The target is a cupin domain-containing protein from Pseudomonas, possibly just one domain of it.

Target sequence: MSGLTFFKLSDPGIGETGAPAADRLVEGAPTWTTWQLDQQSDRNVATGIWEVTPGAYRSVKGTTWEYCHILSGVSELIEDGQLPRRIQAGDSFVMKPGFTGVWKVLETTRKVWVTVEQQE

Starting antibody Fv, numbered sequentially along each chain: VH: QVQLVESGGGSVQPGRSLRLSCEASGFKFSEYSMHWVRQPPGKGLEWVSSISSDGTYKAYADSVKGRFTISRDNARNSLYLQMNSLRLEDTAFYYCAKAKNGGDHPGLYLAYWGQGTLVTVSS VL: QSVLTQPPSASGTPGQRVTISCSGSSSISVYGSVYWYQQLPGTAPKLLIYRIDFRSSGVPDRFSGSRSGTSASLAISGLRSEDEADYYCAARVNPTINVQVFGTGTKVTVL

The two are predicted to dock like this:
Amino acid sequence: MSGLTFFKLSDPGIGETGAPAADRLVEGAPTWTTWQLDQQSDRNVATGIWEVTPGAYRSVKGTTWEYCHILSGVSELIEDGQLPRRIQAGDSFVMKPGFTGVWKVLETTRKVWVTVEQQE
Amino acid sequence: QVQLVESGGGSVQPGRSLRLSCEASGFKFSEYSMHWVRQPPGKGLEWVSSISSDGTYKAYADSVKGRFTISRDNARNSLYLQMNSLRLEDTAFYYCAKAKNGGDHPGLYLAYWGQGTLVTVSS
Amino acid sequence: QSVLTQPPSASGTPGQRVTISCSGSSSISVYGSVYWYQQLPGTAPKLLIYRIDFRSSGVPDRFSGSRSGTSASLAISGLRSEDEADYYCAARVNPTINVQVFGTGTKVTVL
């Protein structure tokens, strides 16, 4: 098997669509699409692309460590008890295990992501 | 490690009630939706009911609406299924199940299953 | 509600390739993804393939998934006697909670 997986960020193929669960919805009717493009199952690592339409939802990371790089759009991350932080194309950040807050989507936002799931 | 242990199955006559329990461990139970799936002996899998992480949203298969009630106690890491007005066709193994995660990347697949508890409805 | 249709059975001899289809137009096309479960006799179902073609941890690479239009397929290459089991596809039917519908099931027999 090749040691490389390449992403086509502008055309990632067929994705899996969804929306926040009812108890996670904060505002509007955001919907998202997830493209998982590679994984290392033995190490609980996955990576891909995700896109969400305007609205707001509660983000709960649980045991997930997630690196995000924003490709397009504008959102705010509002960690519980903190002021909103704007995120937009070119921004990179990590959402750590235990994070709780609100992801508010101002303009349809697309990101590249890497998740590592901590074994429970 | 994730563990799900069902209990409360047994034999009952039609029209009677049973309450199933699922005890969860190895994860932060209150952060995940939980699910019941059943399987009549020798037949296929059927989704029965689901409950959101805080218990405020519940969904049921048409075949059980009005008769079954799903609930959870997040302080006790327990999932329940109250089954009223039981019918012969409710005879099945009942499984408690959990998705891999409940985060922003939807874990739309049931990665963790209990071993099931048998409910037999017969006259 | 939506029905995911599978052949009731499939068979092969050791070393052969067996393919199981899953058809269920609206659920697969709307939500984009298909999952596969293996159930060995007397055991709970086990997640085998998720998001069309990703193998769950510990699943050998002789198991593979694919999708074409509104149909999905599970292929088992290099068939072994331990692959004798029931196989179910599943797809999402409700975005509000993680709700899935299961396929009708396929019994795989190793001859």

All structures and effects described here are computed predictions, and none has been confirmed by experiment.

## Round 1: Light-chain Y31

What happens with Y to S at light-chain position 31?

Result: Predicted binding is reduced. Y31, in CDR-L1, forms a backbone-to-backbone hydrogen bond with target T17, whereas serine keeps no consistent contact. Serine has the same backbone groups, so the tyrosine ring may matter indirectly, by supporting the loop.

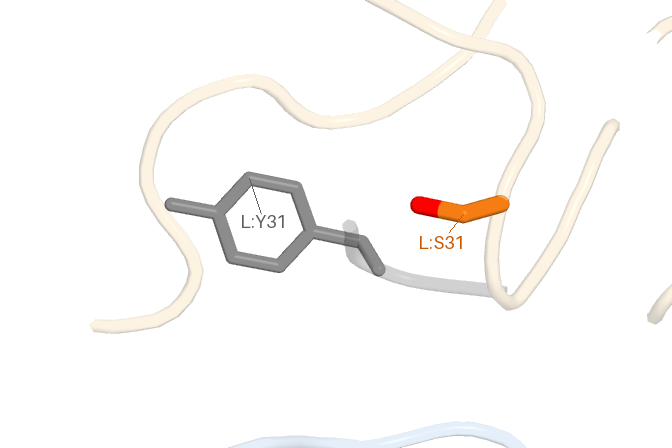
Light-chain Y to S at position 31, with the old binder overlaid on the new pose and no target residue near enough to draw (close-ups show old side chains gray, new ones orange and target residues blue). Dashes in these pictures mark polar contacts in a single prediction; the discussion ignores those that don't recur across predictions.

## Round 2: Light-chain S33

How does S to F at light-chain position 33 fare?

Result: The mutation is predicted to be severely damaging. S33 sits against target E16, and with phenylalanine the antibody has no reliable modelled placement. A large, nonpolar ring probably fits poorly beside this acidic side chain.

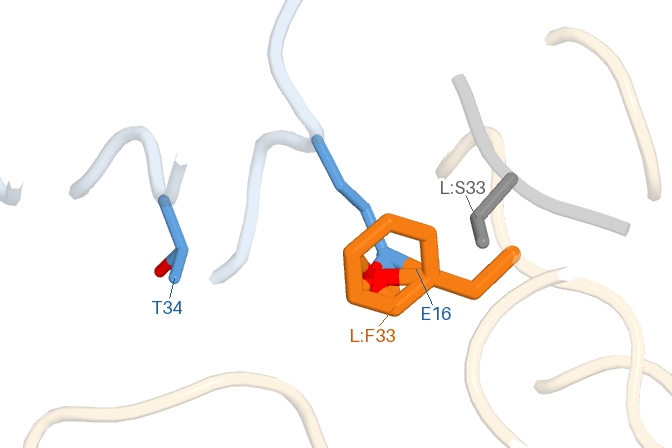
Light-chain S to F at position 33, with target E16 and T34.

## Round 3: Light-chain Y31

What does Y to V at light-chain position 31 do?

Result: It ranks worse than the running best, still the starting design. Valine rests against target I14, but the backbone bond to target T17 disappears. The new hydrophobic contact apparently cannot replace what tyrosine provides.

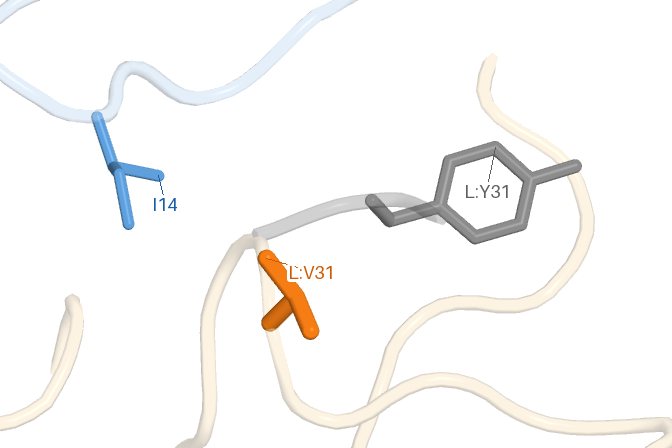
Light-chain Y to V at position 31, with target I14 and the old binder overlaid on the new pose.

## Round 4: Heavy-chain D54

What follows from D to I at heavy-chain position 54?

Result: Predicted binding is improved, and this becomes the running best. The aspartate in CDR-H2 puts a negative charge beside target D23, itself negative. Isoleucine keeps the packing and the backbone hydrogen bond to D23 without that repulsion, which likely explains the gain. Nearby, a hydrogen bond to D23 shifts from heavy-chain S53 to S52.

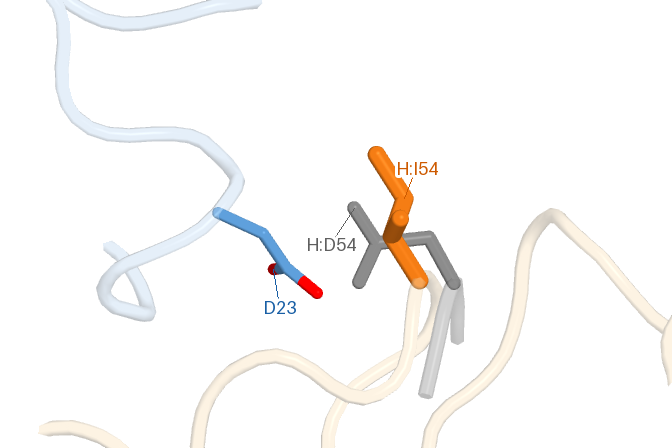
Heavy-chain D to I at position 54, with target D23.

## Round 5: Light-chain F54

What is the effect of F to L at light-chain position 54?

Result: It is predicted to impair binding severely. F54, in CDR-L2, lies across target Q36, L37, D38 and Q39, and the leucine variant yields no dependable binding arrangement. Both residues are hydrophobic, so this stretch of strand seems to need the ring's broad, flat face.

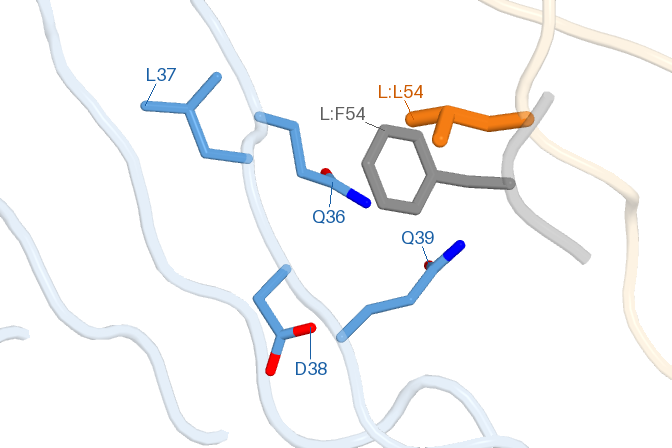
Light-chain F to L at position 54, with target Q36, L37, D38 and Q39.

## Round 6: Light-chain P95

How does P to I at light-chain position 95 play out?

Result: The design ranks far worse. P95, in CDR-L3, has a backbone-to-backbone hydrogen bond with target A19, while isoleucine leans on target G18 instead. Heavy-chain G103 gains a backbone bond to target V60, but light-chain R92 loses its salt bridge with target E16. Proline's rigidity may help keep this loop in shape.

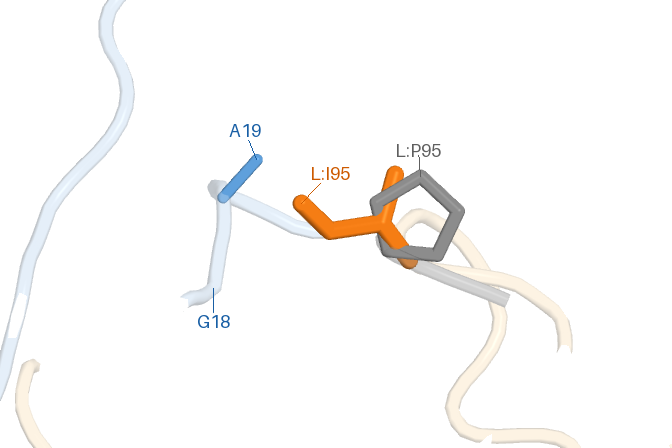
Light-chain P to I at position 95, with target G18 and A19.

## Round 7: Heavy-chain S52

What comes of S to T at heavy-chain position 52?

Result: The mutation is predicted to be beneficial and joins I54 in the running best. Threonine keeps serine's hydrogen bond to target D23 and adds packing against it, plausibly through its extra methyl group. Heavy-chain S53 regains its hydrogen bond to D23, while light-chain P95 loses its bond to target A19.

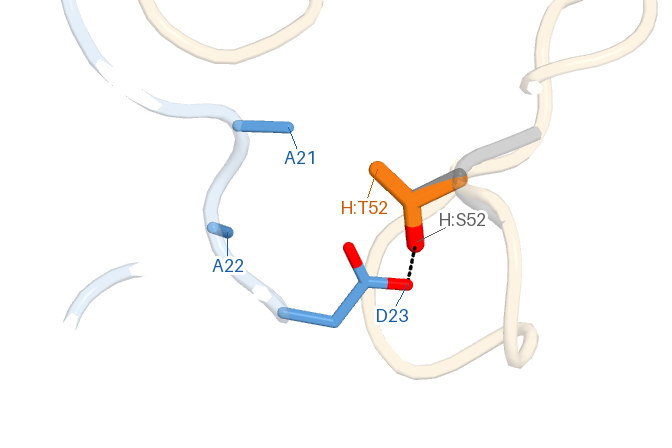
Heavy-chain S to T at position 52, with target A21, A22 and D23.

## Round 8: Light-chain P95

With heavy-chain T52 in place, what does P to I at light-chain position 95 do?

Result: It is predicted to be deleterious. Proline now only grazes target A19, and isoleucine nestles against both G18 and A19. However, hydrogen bonds vanish between heavy-chain S53 and target D23, and between light-chain V30 and target T17. Closer local contact seems to come at a cost elsewhere.

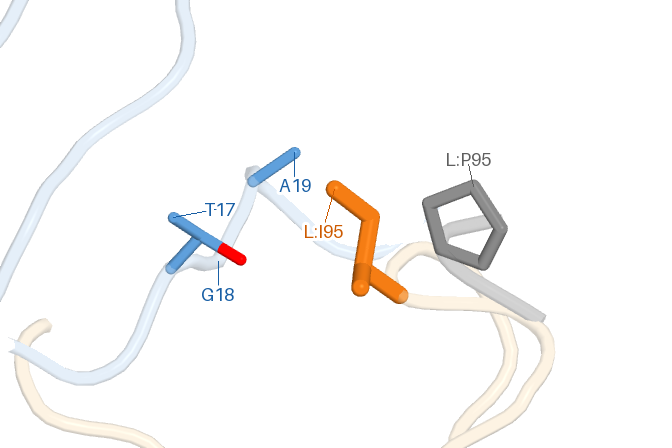
Light-chain P to I at position 95, with target T17, G18 and A19.

## Round 9: Heavy-chain D104

What happens with D to L at heavy-chain position 104?

Result: Predicted binding is sharply reduced. D104, in CDR-H3, sits among target W32, W50 and Y57, hydrogen bonding to the latter two and forming a salt bridge with target K61. Leucine only packs against target W50 and W113, and heavy-chain G102 loses its backbone bond to target R24. The aspartate's polar contacts appear to outweigh its closeness to negatively charged target E66.

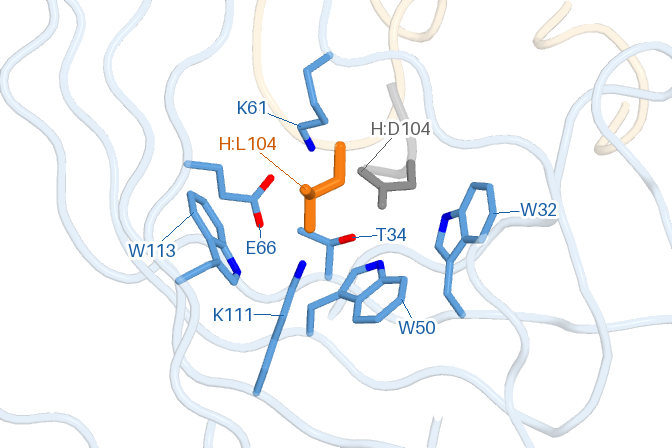
Heavy-chain D to L at position 104, with target W32, T34, W50, K61, E66, K111 and W113.

## Round 10: Heavy-chain G102

How does G to N at heavy-chain position 102 fare?

Result: The mutation is predicted to be advantageous and is carried forward with T52 and I54. Both residues bond to target R24 through the backbone, so the new contacts lie elsewhere. Heavy-chain H105 hydrogen bonds to target T34, heavy-chain P106 meets target T33, and light-chain S33 hydrogen bonds to target E16. Asparagine, less flexible than glycine, may settle CDR-H3 into a better fit.

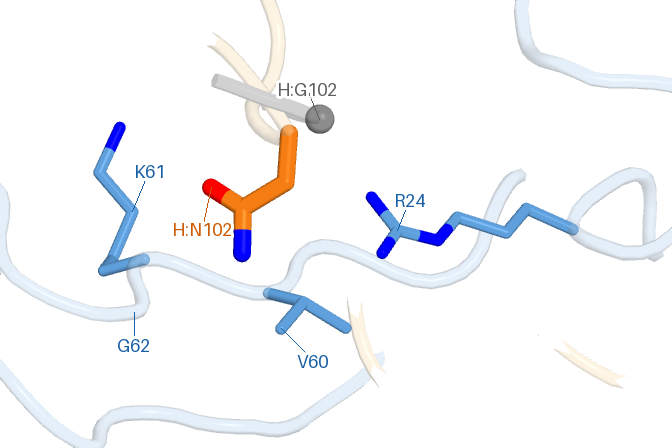
Heavy-chain G to N at position 102, with target R24, V60, K61 and G62.

## Round 11: Light-chain P95

What does P to I at light-chain position 95 do alongside heavy-chain N102?

Result: It ranks worse than the running best. Proline has no lasting target contact here, while isoleucine touches target G18 and A19. In the heavy chain, D104 rearranges its contacts, H105 loses its bond to target T34, and P106 leaves target E16. This again suggests that proline's value lies in loop shape.

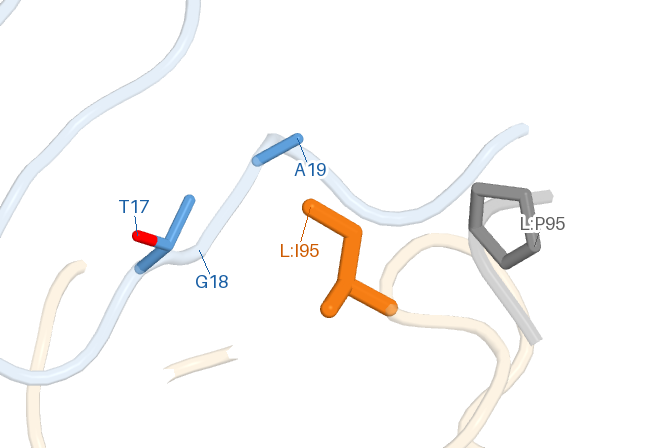
Light-chain P to I at position 95, with target T17, G18 and A19 and the old binder overlaid on the new pose.

## Round 12: Heavy-chain G103

What is the effect of G to D at heavy-chain position 103?

Result: It is predicted to impair binding. Glycine merely brushes target R24 and W32. Aspartate also skims target A21 and R58, but forms no salt bridge with either arginine. Heavy-chain H105 loses its bond to target T34, and heavy-chain P106 parts from target T17 and T33, so the loop may need glycine's small size or flexibility here.

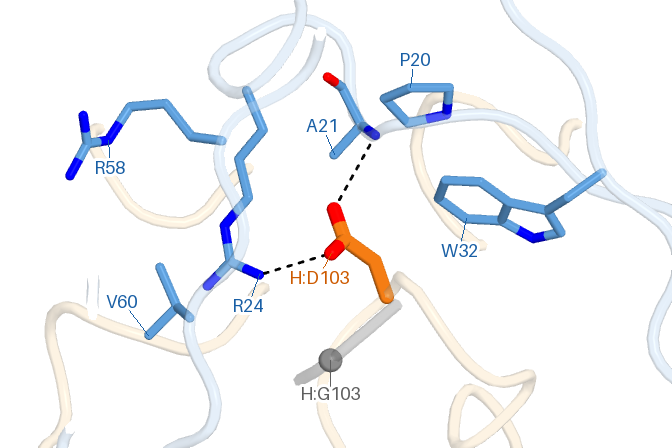
Heavy-chain G to D at position 103, with target P20, A21, R24, W32, R58 and V60.

## Round 13: Light-chain Y31

How does Y to S at light-chain position 31 play out in the current running best?

Result: Predicted binding is reduced. This time serine keeps the backbone bond to target T17, so that bond alone cannot explain the preference for tyrosine. Light-chain T96 gains contact with target A22, but heavy-chain D104 shifts near target E66, H105 loses target T34, and P106 loses target T17. The ring may help organize the neighboring loops.

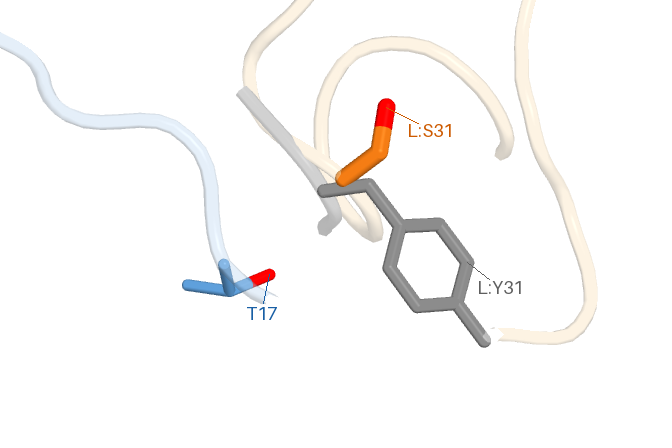
Light-chain Y to S at position 31, with target T17.

## Round 14: Light-chain S33

What follows from S to A at light-chain position 33?

Result: The mutation is predicted to be neutral, and the running best keeps serine. Alanine gives up the hydrogen bond to target E16 but still sits against it. Given the phenylalanine result, small size seems to matter more here than the hydroxyl.

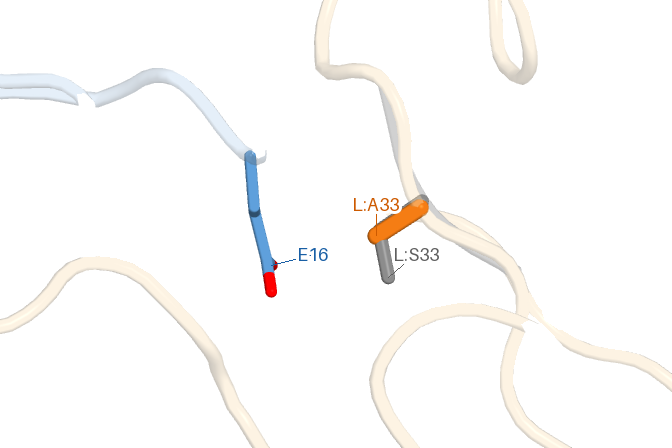
Light-chain S to A at position 33, with target E16.

## What this target wants

The best design overall comes from round 10 and carries heavy-chain T52, I54 and N102. It ranks far better than the start, with a confidently predicted interface.

Final sequence: VH: QVQLVESGGGSVQPGRSLRLSCEASGFKFSEYSMHWVRQPPGKGLEWVSSITSIGTYKAYADSVKGRFTISRDNARNSLYLQMNSLRLEDTAFYYCAKAKNNGDHPGLYLAYWGQGTLVTVSS VL: QSVLTQPPSASGTPGQRVTISCSGSSSISVYGSVYWYQQLPGTAPKLLIYRIDFRSSGVPDRFSGSRSGTSASLAISGLRSEDEADYYCAARVNPTINVQVFGTGTKVTVL

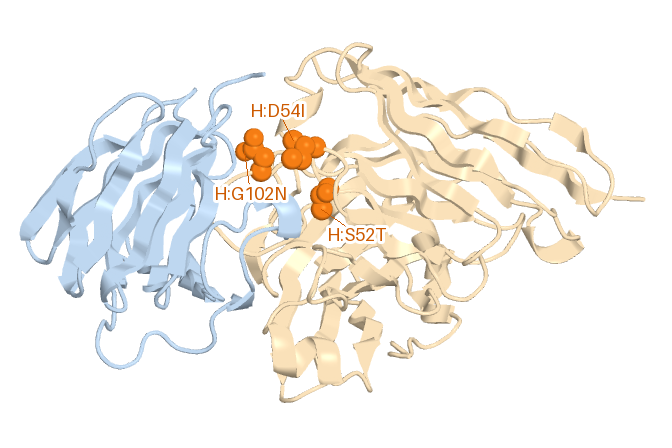
The final complex, with the target pale blue, the binder pale orange and the side chains that differ from the start as orange spheres.

Around target D23, the predictions favor a hydroxyl with some packing surface at heavy-chain 52 and an uncharged residue such as isoleucine at 54. In CDR-H3, they favor asparagine at 102, glycine at 103 and aspartate at 104, where it pairs with target K61. Heavy-chain H105 and P106, never mutated here, cover the target's surface around T34.

On the light chain, the predictions favor an aromatic ring at 54 across target Q36 to Q39, tyrosine at 31 and proline at 95. Position 33 suits a small residue beside target E16, which forms salt bridges with light-chain R51 and R92.

The modelled liabilities are a negative charge at heavy-chain 54, bulk at light-chain 33, shrinking the aromatic residues at light-chain 31 and 54, and trading the charge of heavy-chain D104 for hydrophobic packing. Light-chain P95 and heavy-chain G103 also appear best left alone, even though they make little direct contact with the target.